Client: How does my starting antibody Fv sit on its target, a phage head-tail connector protein from Virgibacillus?

Target: MEVTEVKNILNNQNIDEGYLSTAIPLFIDYANNYCNQSYEANELPGGVKVFVAKACEYNMQKVGLKSFRMGEVSYSYETDFPKTLKDYLKPYRRVGFN

Starting design: VH: QVQLQESGAEVMKPGASVKISCKATGYTFARYDIEWMKQRPGGGLEYIGEIITHVSLTYYNEKFKGKATFTADTSSNTAYMQLSSLTSEDSAVYYCARSFSLADYWGQGTTLTVSS VL: DIELTQSPATLSVTPGDSVSLSCRASQSITDYLHWYQQKSHEPPRLLIKYVSRLMSGIPSRFSGSGSGTDFTLSINSVETEDFGMYFCGQSLLLPSTFGGGTKLEIK

This is the structural model for those sequences.
Amino acid sequence: MEVTEVKNILNNQNIDEGYLSTAIPLFIDYANNYCNQSYEANELPGGVKVFVAKACEYNMQKVGLKSFRMGEVSYSYETDFPKTLKDYLKPYRRVGFN
Amino acid sequence: QVQLQESGAEVMKPGASVKISCKATGYTFARYDIEWMKQRPGGGLEYIGEIITHVSLTYYNEKFKGKATFTADTSSNTAYMQLSSLTSEDSAVYYCARSFSLADYWGQGTTLTVSS
Amino acid sequence: DIELTQSPATLSVTPGDSVSLSCRASQSITDYLHWYQQKSHEPPRLLIKYVSRLMSGIPSRFSGSGSGTDFTLSINSVETEDFGMYFCGQSLLLPSTFGGGTKLEIK
């Protein structure tokens, strides 16, 4: 999933690309873990793509920039999302065998 | 096997509306999107838009906004496209396709003829 | 919208010939380029996804290459079943778009 795809889904060209480059892989991993799936980053179903895009937006709005170090900028990432966001992932969930 | 079965050919008058169905079998319907495409005589393919079936979230190509409307019924594993205010420009073959980031399996096509 | 330009429009060959079909994008689509085959009176069939990934059941004489804006479908030793239309399609940005097609026909 590319930065340009997230901006297109959200209809927002103003989102920091450095942020998205870090956030997108993290929220793909969140979605895969939540669903017990191994979807590849460039081959995601539409509901997972929308989840990742909205998760990027939600995280930016809720937590923003959490910390600064001397000469560095860092982002904090949400690990618990509202039910309305997680509902996008619902049909992709499968039962583990462990 | 993955199969998409579209409704039969339609002959319509200008100004009418038509609803094309796309019944999916052989896979978990709610886990895939449905894309819709138009193909005129001469062979060019146009993407009309898509629906995320489990939440009924739609995207329409700007060219088809107001022309096409998508719905999906997850209880019958069927997607629908309605075309409104038909003109001769709407005469084409219409395909539905299963999508997982890209269209992989296509229906057989529905031929629409709009004639006065 | 991302425009895909295919060339040539028509390619006339004898079975056994090797051919290359070109698809050019109006802007970089990275590797989000797919190839479809359409035989007469049939729906399109996905041959290759993401430039070079052959779909199951597609003969190994088909291959794809390229990146960014320039992409090629190659058919090594064309067979009679290969004649028909070939489309490229991109899936990076909405709306998805298709090339105008290349007709592969018998000489």

Consultant: VL faces an acidic patch, with VL Y32 and VL L92 against target E2 and E5, and VL K49 and VL R53 pairing with target E43. VH covers the target's P45 to V50 stretch and the helical surface around Y88, P91 and Y92. Numbering is sequential along each chain, and residues without VH or VL belong to the target. However plausible, these structures and binding effects are computed, not measured.

Client: What happens with VL K49Y? That framework lysine forms a salt bridge with E43.

Consultant: Predicted affinity falls sharply, and the candidate has no reliable placement on the target. Tyrosine is neutral and bulky, so it may both lose the attraction and crowd its neighbours.

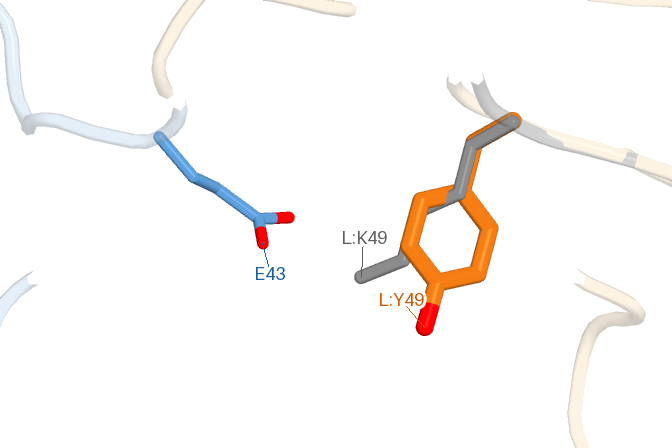
VL K49Y overlaid on the starting pose near E43, with the old side chain gray, the new one orange and target residues blue. Only one of the repeated predictions is pictured each time, with dashes for its possible hydrogen bonds; the description keeps to bonds found in a majority of the models.

Client: And VH R31L + VH H54F + VL Y32Q + VL L92F? VH R31 hydrogen-bonds to the P91 and R93 backbone, VH H54 to the Y88 backbone and VL Y32 to E5, while VL L92 touches E2 and E5.

Consultant: The modelled interface deteriorates badly, leaving no trustworthy contacts. Leucine and phenylalanine side chains cannot hydrogen-bond, which may matter, but no single substitution can be blamed.

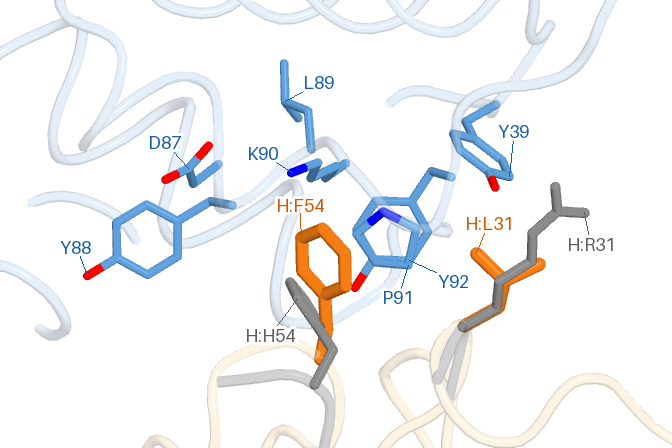
VH R31L + VH H54F overlaid on the starting pose near Y88, P91 and Y92.

Client: What about VH R31E + VL V51T + VL R53K + VL L94M? The arginines hold the backbone around P91 and the charge of E43, respectively. VL V51 has no steady contact, and VL L94 grazes N8.

Consultant: Predicted affinity falls. VL K53 keeps the salt bridge and the VL M94 backbone bonds to N8, but VH E31 merely rests against Y92. Glutamate cannot donate hydrogen bonds as arginine does, making it a plausible but unproven cause.

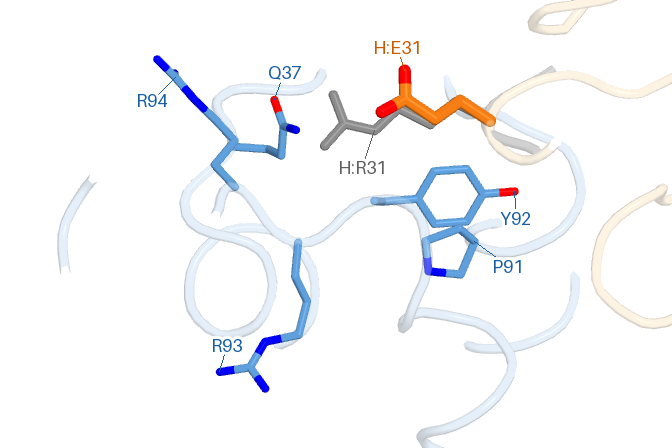
VH R31E beside P91, Y92 and R93.

Client: VH F100 lies against Y39, E43, L44 and P45. How does VH F100Y fare?

Consultant: Predicted affinity falls steeply, with no dependable pose. Only a hydroxyl is added, which suggests that this site lacks room for it or a partner to satisfy it.

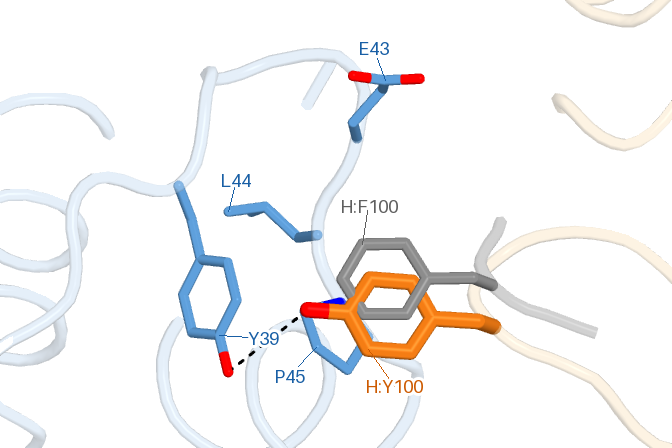
VH F100Y among Y39, E43, L44 and P45.

Client: Take VH R31V + VH F100L + VH S101G + VL L92V. The serine touches E43 and hydrogen-bonds to target K49; the others meet P91, P45 and E2, respectively.

Consultant: The modelled interface deteriorates severely, and its geometry becomes uncertain. Every side chain shrinks, so lost packing is a likely contributor, and glycine may loosen the loop.

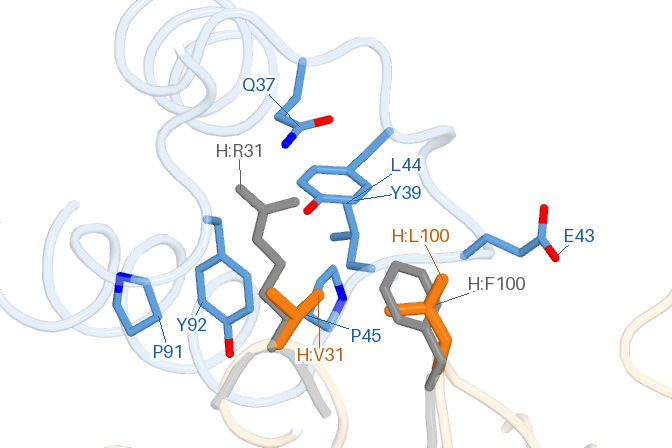
VH R31V + VH F100L with Y39, P45, P91 and Y92.

Client: How about VH A30T + VH R31E + VL D31N + VL R53K? Besides the arginines at P91 and E43, this changes VH A30 and VL D31, which only brush P91 and N42.

Consultant: There is a large fall in predicted affinity and no settled pose. Two substitutions recur from a candidate that suffers less, so the accompanying changes seem to matter, though their faint original contacts do not explain why.

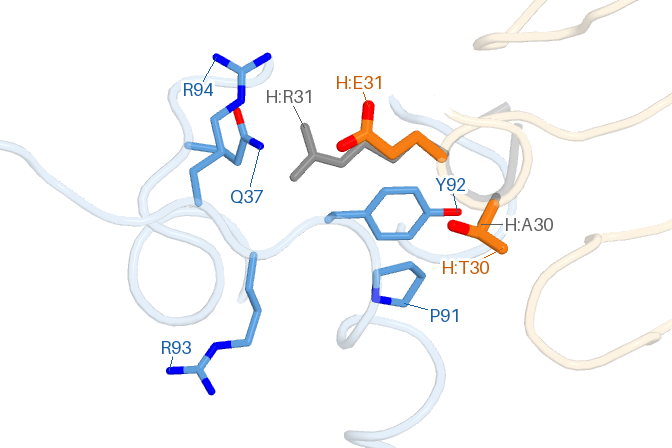
VH R31E + VH A30T near P91, Y92 and R93.

Client: Consider VH I52R + VH F100W + VL D31G + VL Y50G. VH I52 covers G46 and G47, VH F100 meets Y39 and P45, VL D31 skims N42, and VL Y50 bonds to the N42 backbone.

Consultant: Predicted affinity falls far below the incumbent's, and no clear arrangement emerges. The larger VH residues may crowd the target while the glycines remove VL support.

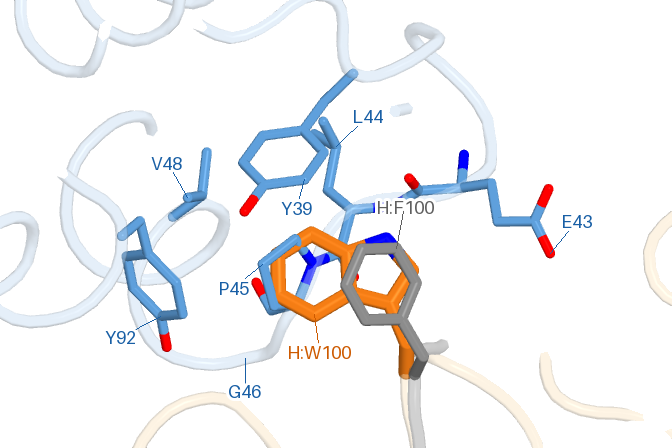
VH F100W overlaid on the starting pose near Y39, L44, P45 and Y92.

Client: What of VH F100Y + VH S101Y + VL Y50S + VL L94I? The first three original residues all touch E43, and the last just reaches N8.

Consultant: The modelled interface deteriorates greatly, with no credible contacts to read. VH F100Y is damaging alone and could suffice here; the other substitutions do not rescue it.

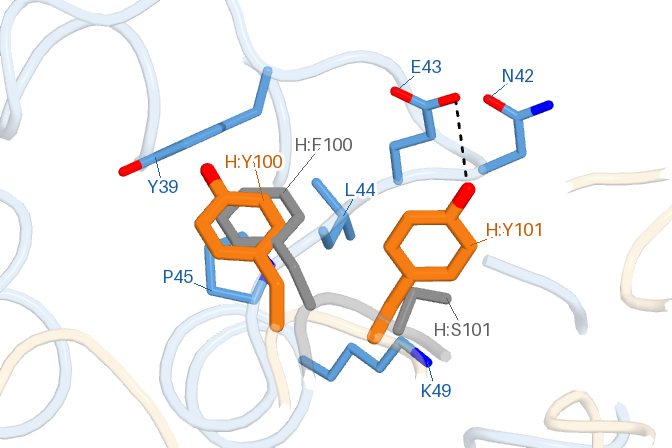
VH F100Y + VH S101Y with target Y39, E43, P45 and K49.

Client: And VL K49R + VL Y50S + VL R53M + VL L94M? Again three residues contacting E43 change, along with the leucine near N8.

Consultant: Predicted affinity falls heavily, and the placement is unresolved. Methionine removes a positive charge and serine an aromatic surface, perhaps more than the new arginine can offset.

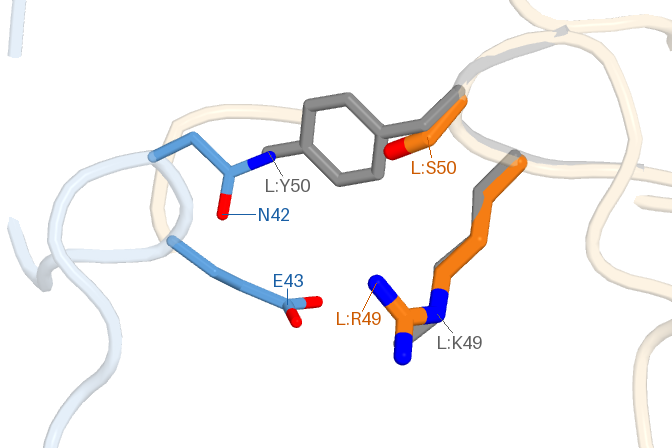
VL Y50S + VL K49R overlaid on the starting pose beside N42 and E43.

Client: How does VH A30S + VH R31K + VH D33E + VL R53K compare? VH A30 grazes P91, VH R31 bonds to the P91 and R93 backbone, VH D33 bonds to the G46 backbone, and VL R53 pairs with E43.

Consultant: Predicted affinity rises, and this candidate becomes the incumbent. VH S30 stays marginal, VH K31 keeps only packing against P91, and VL K53 preserves the salt bridge. VH E33 both bonds to G46 and rests against it. Nearby, VH S101 trades its hydrogen bond to target K49 for packing and gains bonds to the L44 and G46 backbone. The longer glutamate may seat this region better, but its contribution is not isolated.

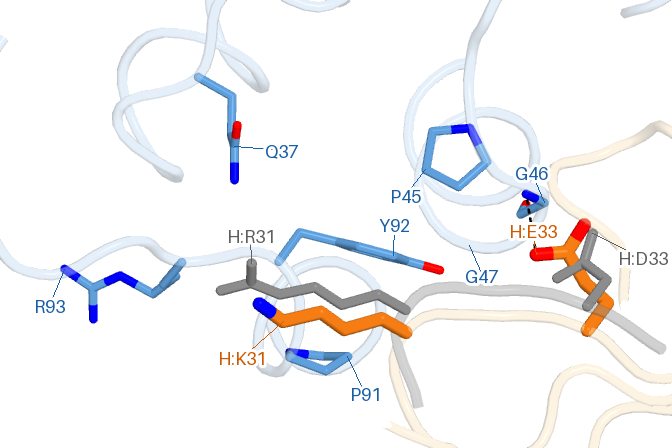
VH R31K + VH D33E with G46, P91, Y92 and R93.

Client: From there, what about VH K31I + VH E33Q + VH H54I + VH F100D? These contact P91, the G46 backbone, the Y88 backbone and the Y39 and P45 patch, respectively.

Consultant: The modelled interface deteriorates drastically and has no convincing pose. Among several possible causes, aspartate replaces an aromatic ring with a negative charge close to E43.

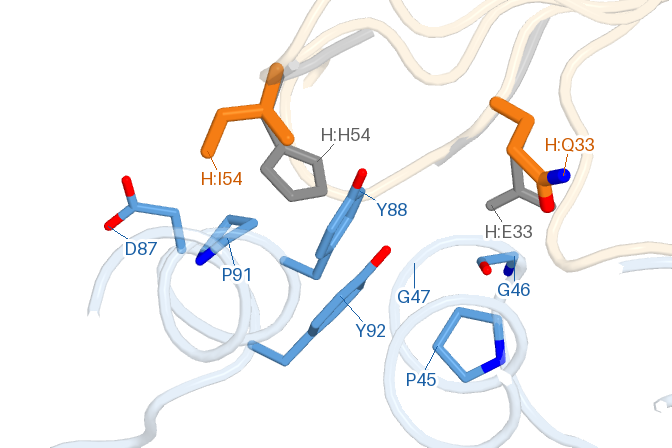
VH H54I + VH E33Q overlaid on the incumbent's pose near G46, Y88 and P91.

Client: VL L92 leans on E2 and E5. What does VL L92S do?

Consultant: Predicted affinity falls a long way, and the contacts become unreliable. Glutamates have hydrocarbon stems as well as charged tips, and leucine probably covers those stems in a way that small, polar serine cannot.

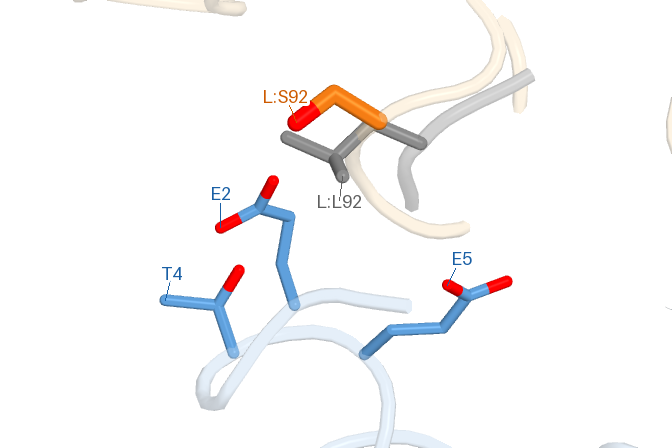
VL L92S beside E2, T4 and E5.

Client: And VL Y32R? In the incumbent, that tyrosine touches E2, E5 and N42, and hydrogen-bonds to E5 and the M1 backbone.

Consultant: The modelled interface improves, so the substitution joins the incumbent. VL R32 forms salt bridges with both E2 and E5 while still touching N42, and VL T30 now meets E2. The charge pairing apparently outweighs the contacts lost: VH I52 with G46, VH F100 with E43, and the salt bridge from VL K49 to E43.

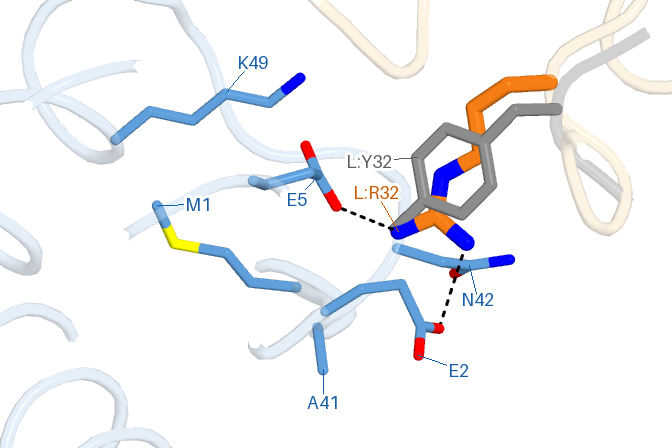
VL Y32R with M1, E2, E5 and N42.

Client: VH K31 rests against P91. How does VH K31Y turn out?

Consultant: Predicted affinity falls. Tyrosine also rests against P91, so the contacts do not explain the difference.

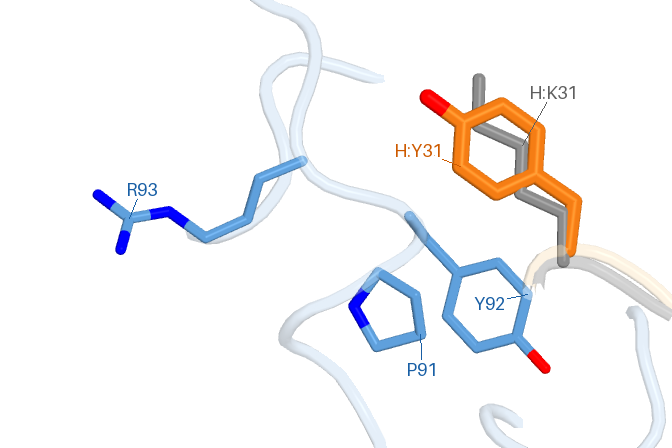
VH K31Y near P91, Y92 and R93.

Client: Take VH S30L + VH E33H + VH V55Y + VL Y50H. In order, the originals brush P91, bond to G46, lie against D87 and Y88, and touch E43.

Consultant: The modelled interface deteriorates sharply, without a well-defined pose. All three VH side chains grow bulkier, so crowding is possible, as is loss of the bond to G46.

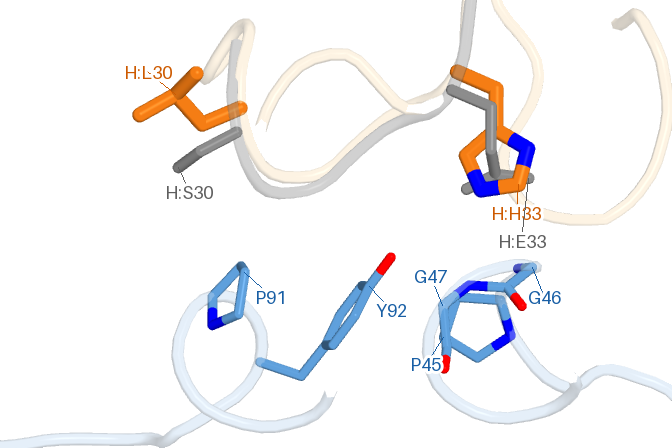
VH E33H + VH S30L with P45, G46, G47 and P91.

Client: What about VL R32L, at the arginine bridging E2 and E5?

Consultant: Predicted affinity falls steeply, and no placement is dependable. Leucine offers neither arginine's charge nor tyrosine's hydrogen bonding, suggesting that this position needs to engage the glutamates' polar tips.

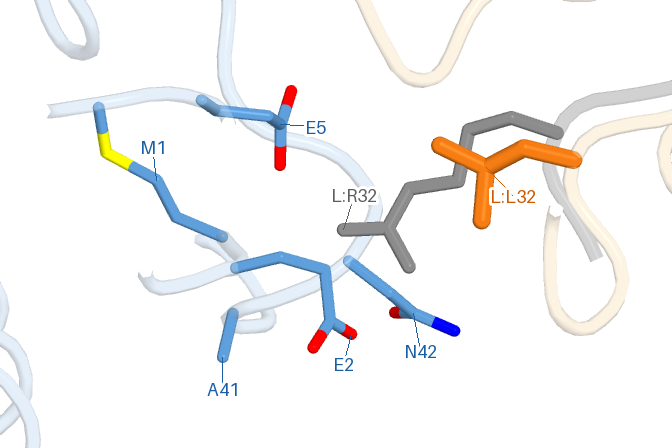
VL R32L beside E2, E5 and N42.

Client: And VH E33D + VH F100H + VH D104N + VL L92Y? VH E33 bonds to G46, VH F100 covers Y39, L44 and P45, VH D104 has no steady contact, and VL L92 meets E2 and E5.

Consultant: The modelled interface deteriorates severely, leaving the pose in doubt. Two hydrophobic positions that are individually sensitive become more polar, a likely cause, although the four effects cannot be separated.

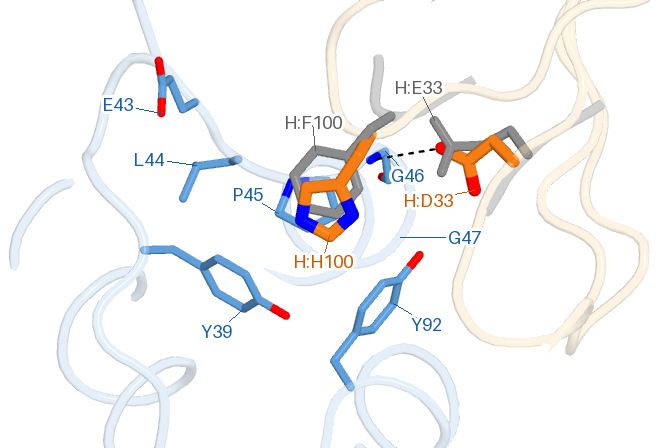
VH F100H + VH E33D with Y39, L44, P45 and G46.

Client: Which design is best overall?

Consultant: The incumbent, carrying VH A30S + VH R31K + VH D33E + VL Y32R + VL R53K. Its predicted affinity is far above the starting design's, and its interface is modelled with confidence.

Final design: VH: QVQLQESGAEVMKPGASVKISCKATGYTFSKYEIEWMKQRPGGGLEYIGEIITHVSLTYYNEKFKGKATFTADTSSNTAYMQLSSLTSEDSAVYYCARSFSLADYWGQGTTLTVSS VL: DIELTQSPATLSVTPGDSVSLSCRASQSITDRLHWYQQKSHEPPRLLIKYVSKLMSGIPSRFSGSGSGTDFTLSINSVETEDFGMYFCGQSLLLPSTFGGGTKLEIK

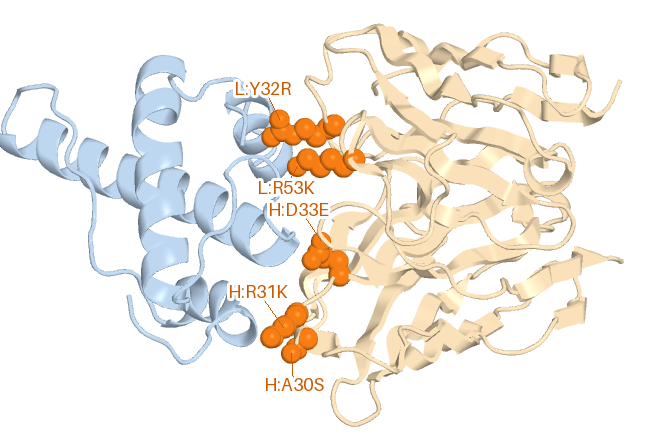
The whole final complex, with the target pale blue, the binder pale orange and side chains that differ from the start as orange spheres.

Client: So what does this target want from a binder?

Consultant: The predictions favor positive charge facing its glutamates, supported by closely fitted hydrophobic packing. Single substitutions give the clearest evidence: arginine at VL 32 for E2 and E5, leucine at VL 92 against the same pair, phenylalanine at VH 100 on Y39, L44 and P45, and lysine over tyrosine at VH 31 beside P91.

With less certainty, they favor glutamate at VH 33 and serine at VH 101 to hydrogen-bond to the backbone around G46, and a basic residue at VL 53 for E43. VH I52, VH V55 and VH L57 supply aliphatic packing around V50 and Y88.

They argue against tyrosine at VL 49, leucine at VL 32, a small polar residue at VL 92, and even one added hydroxyl on the ring at VH 100.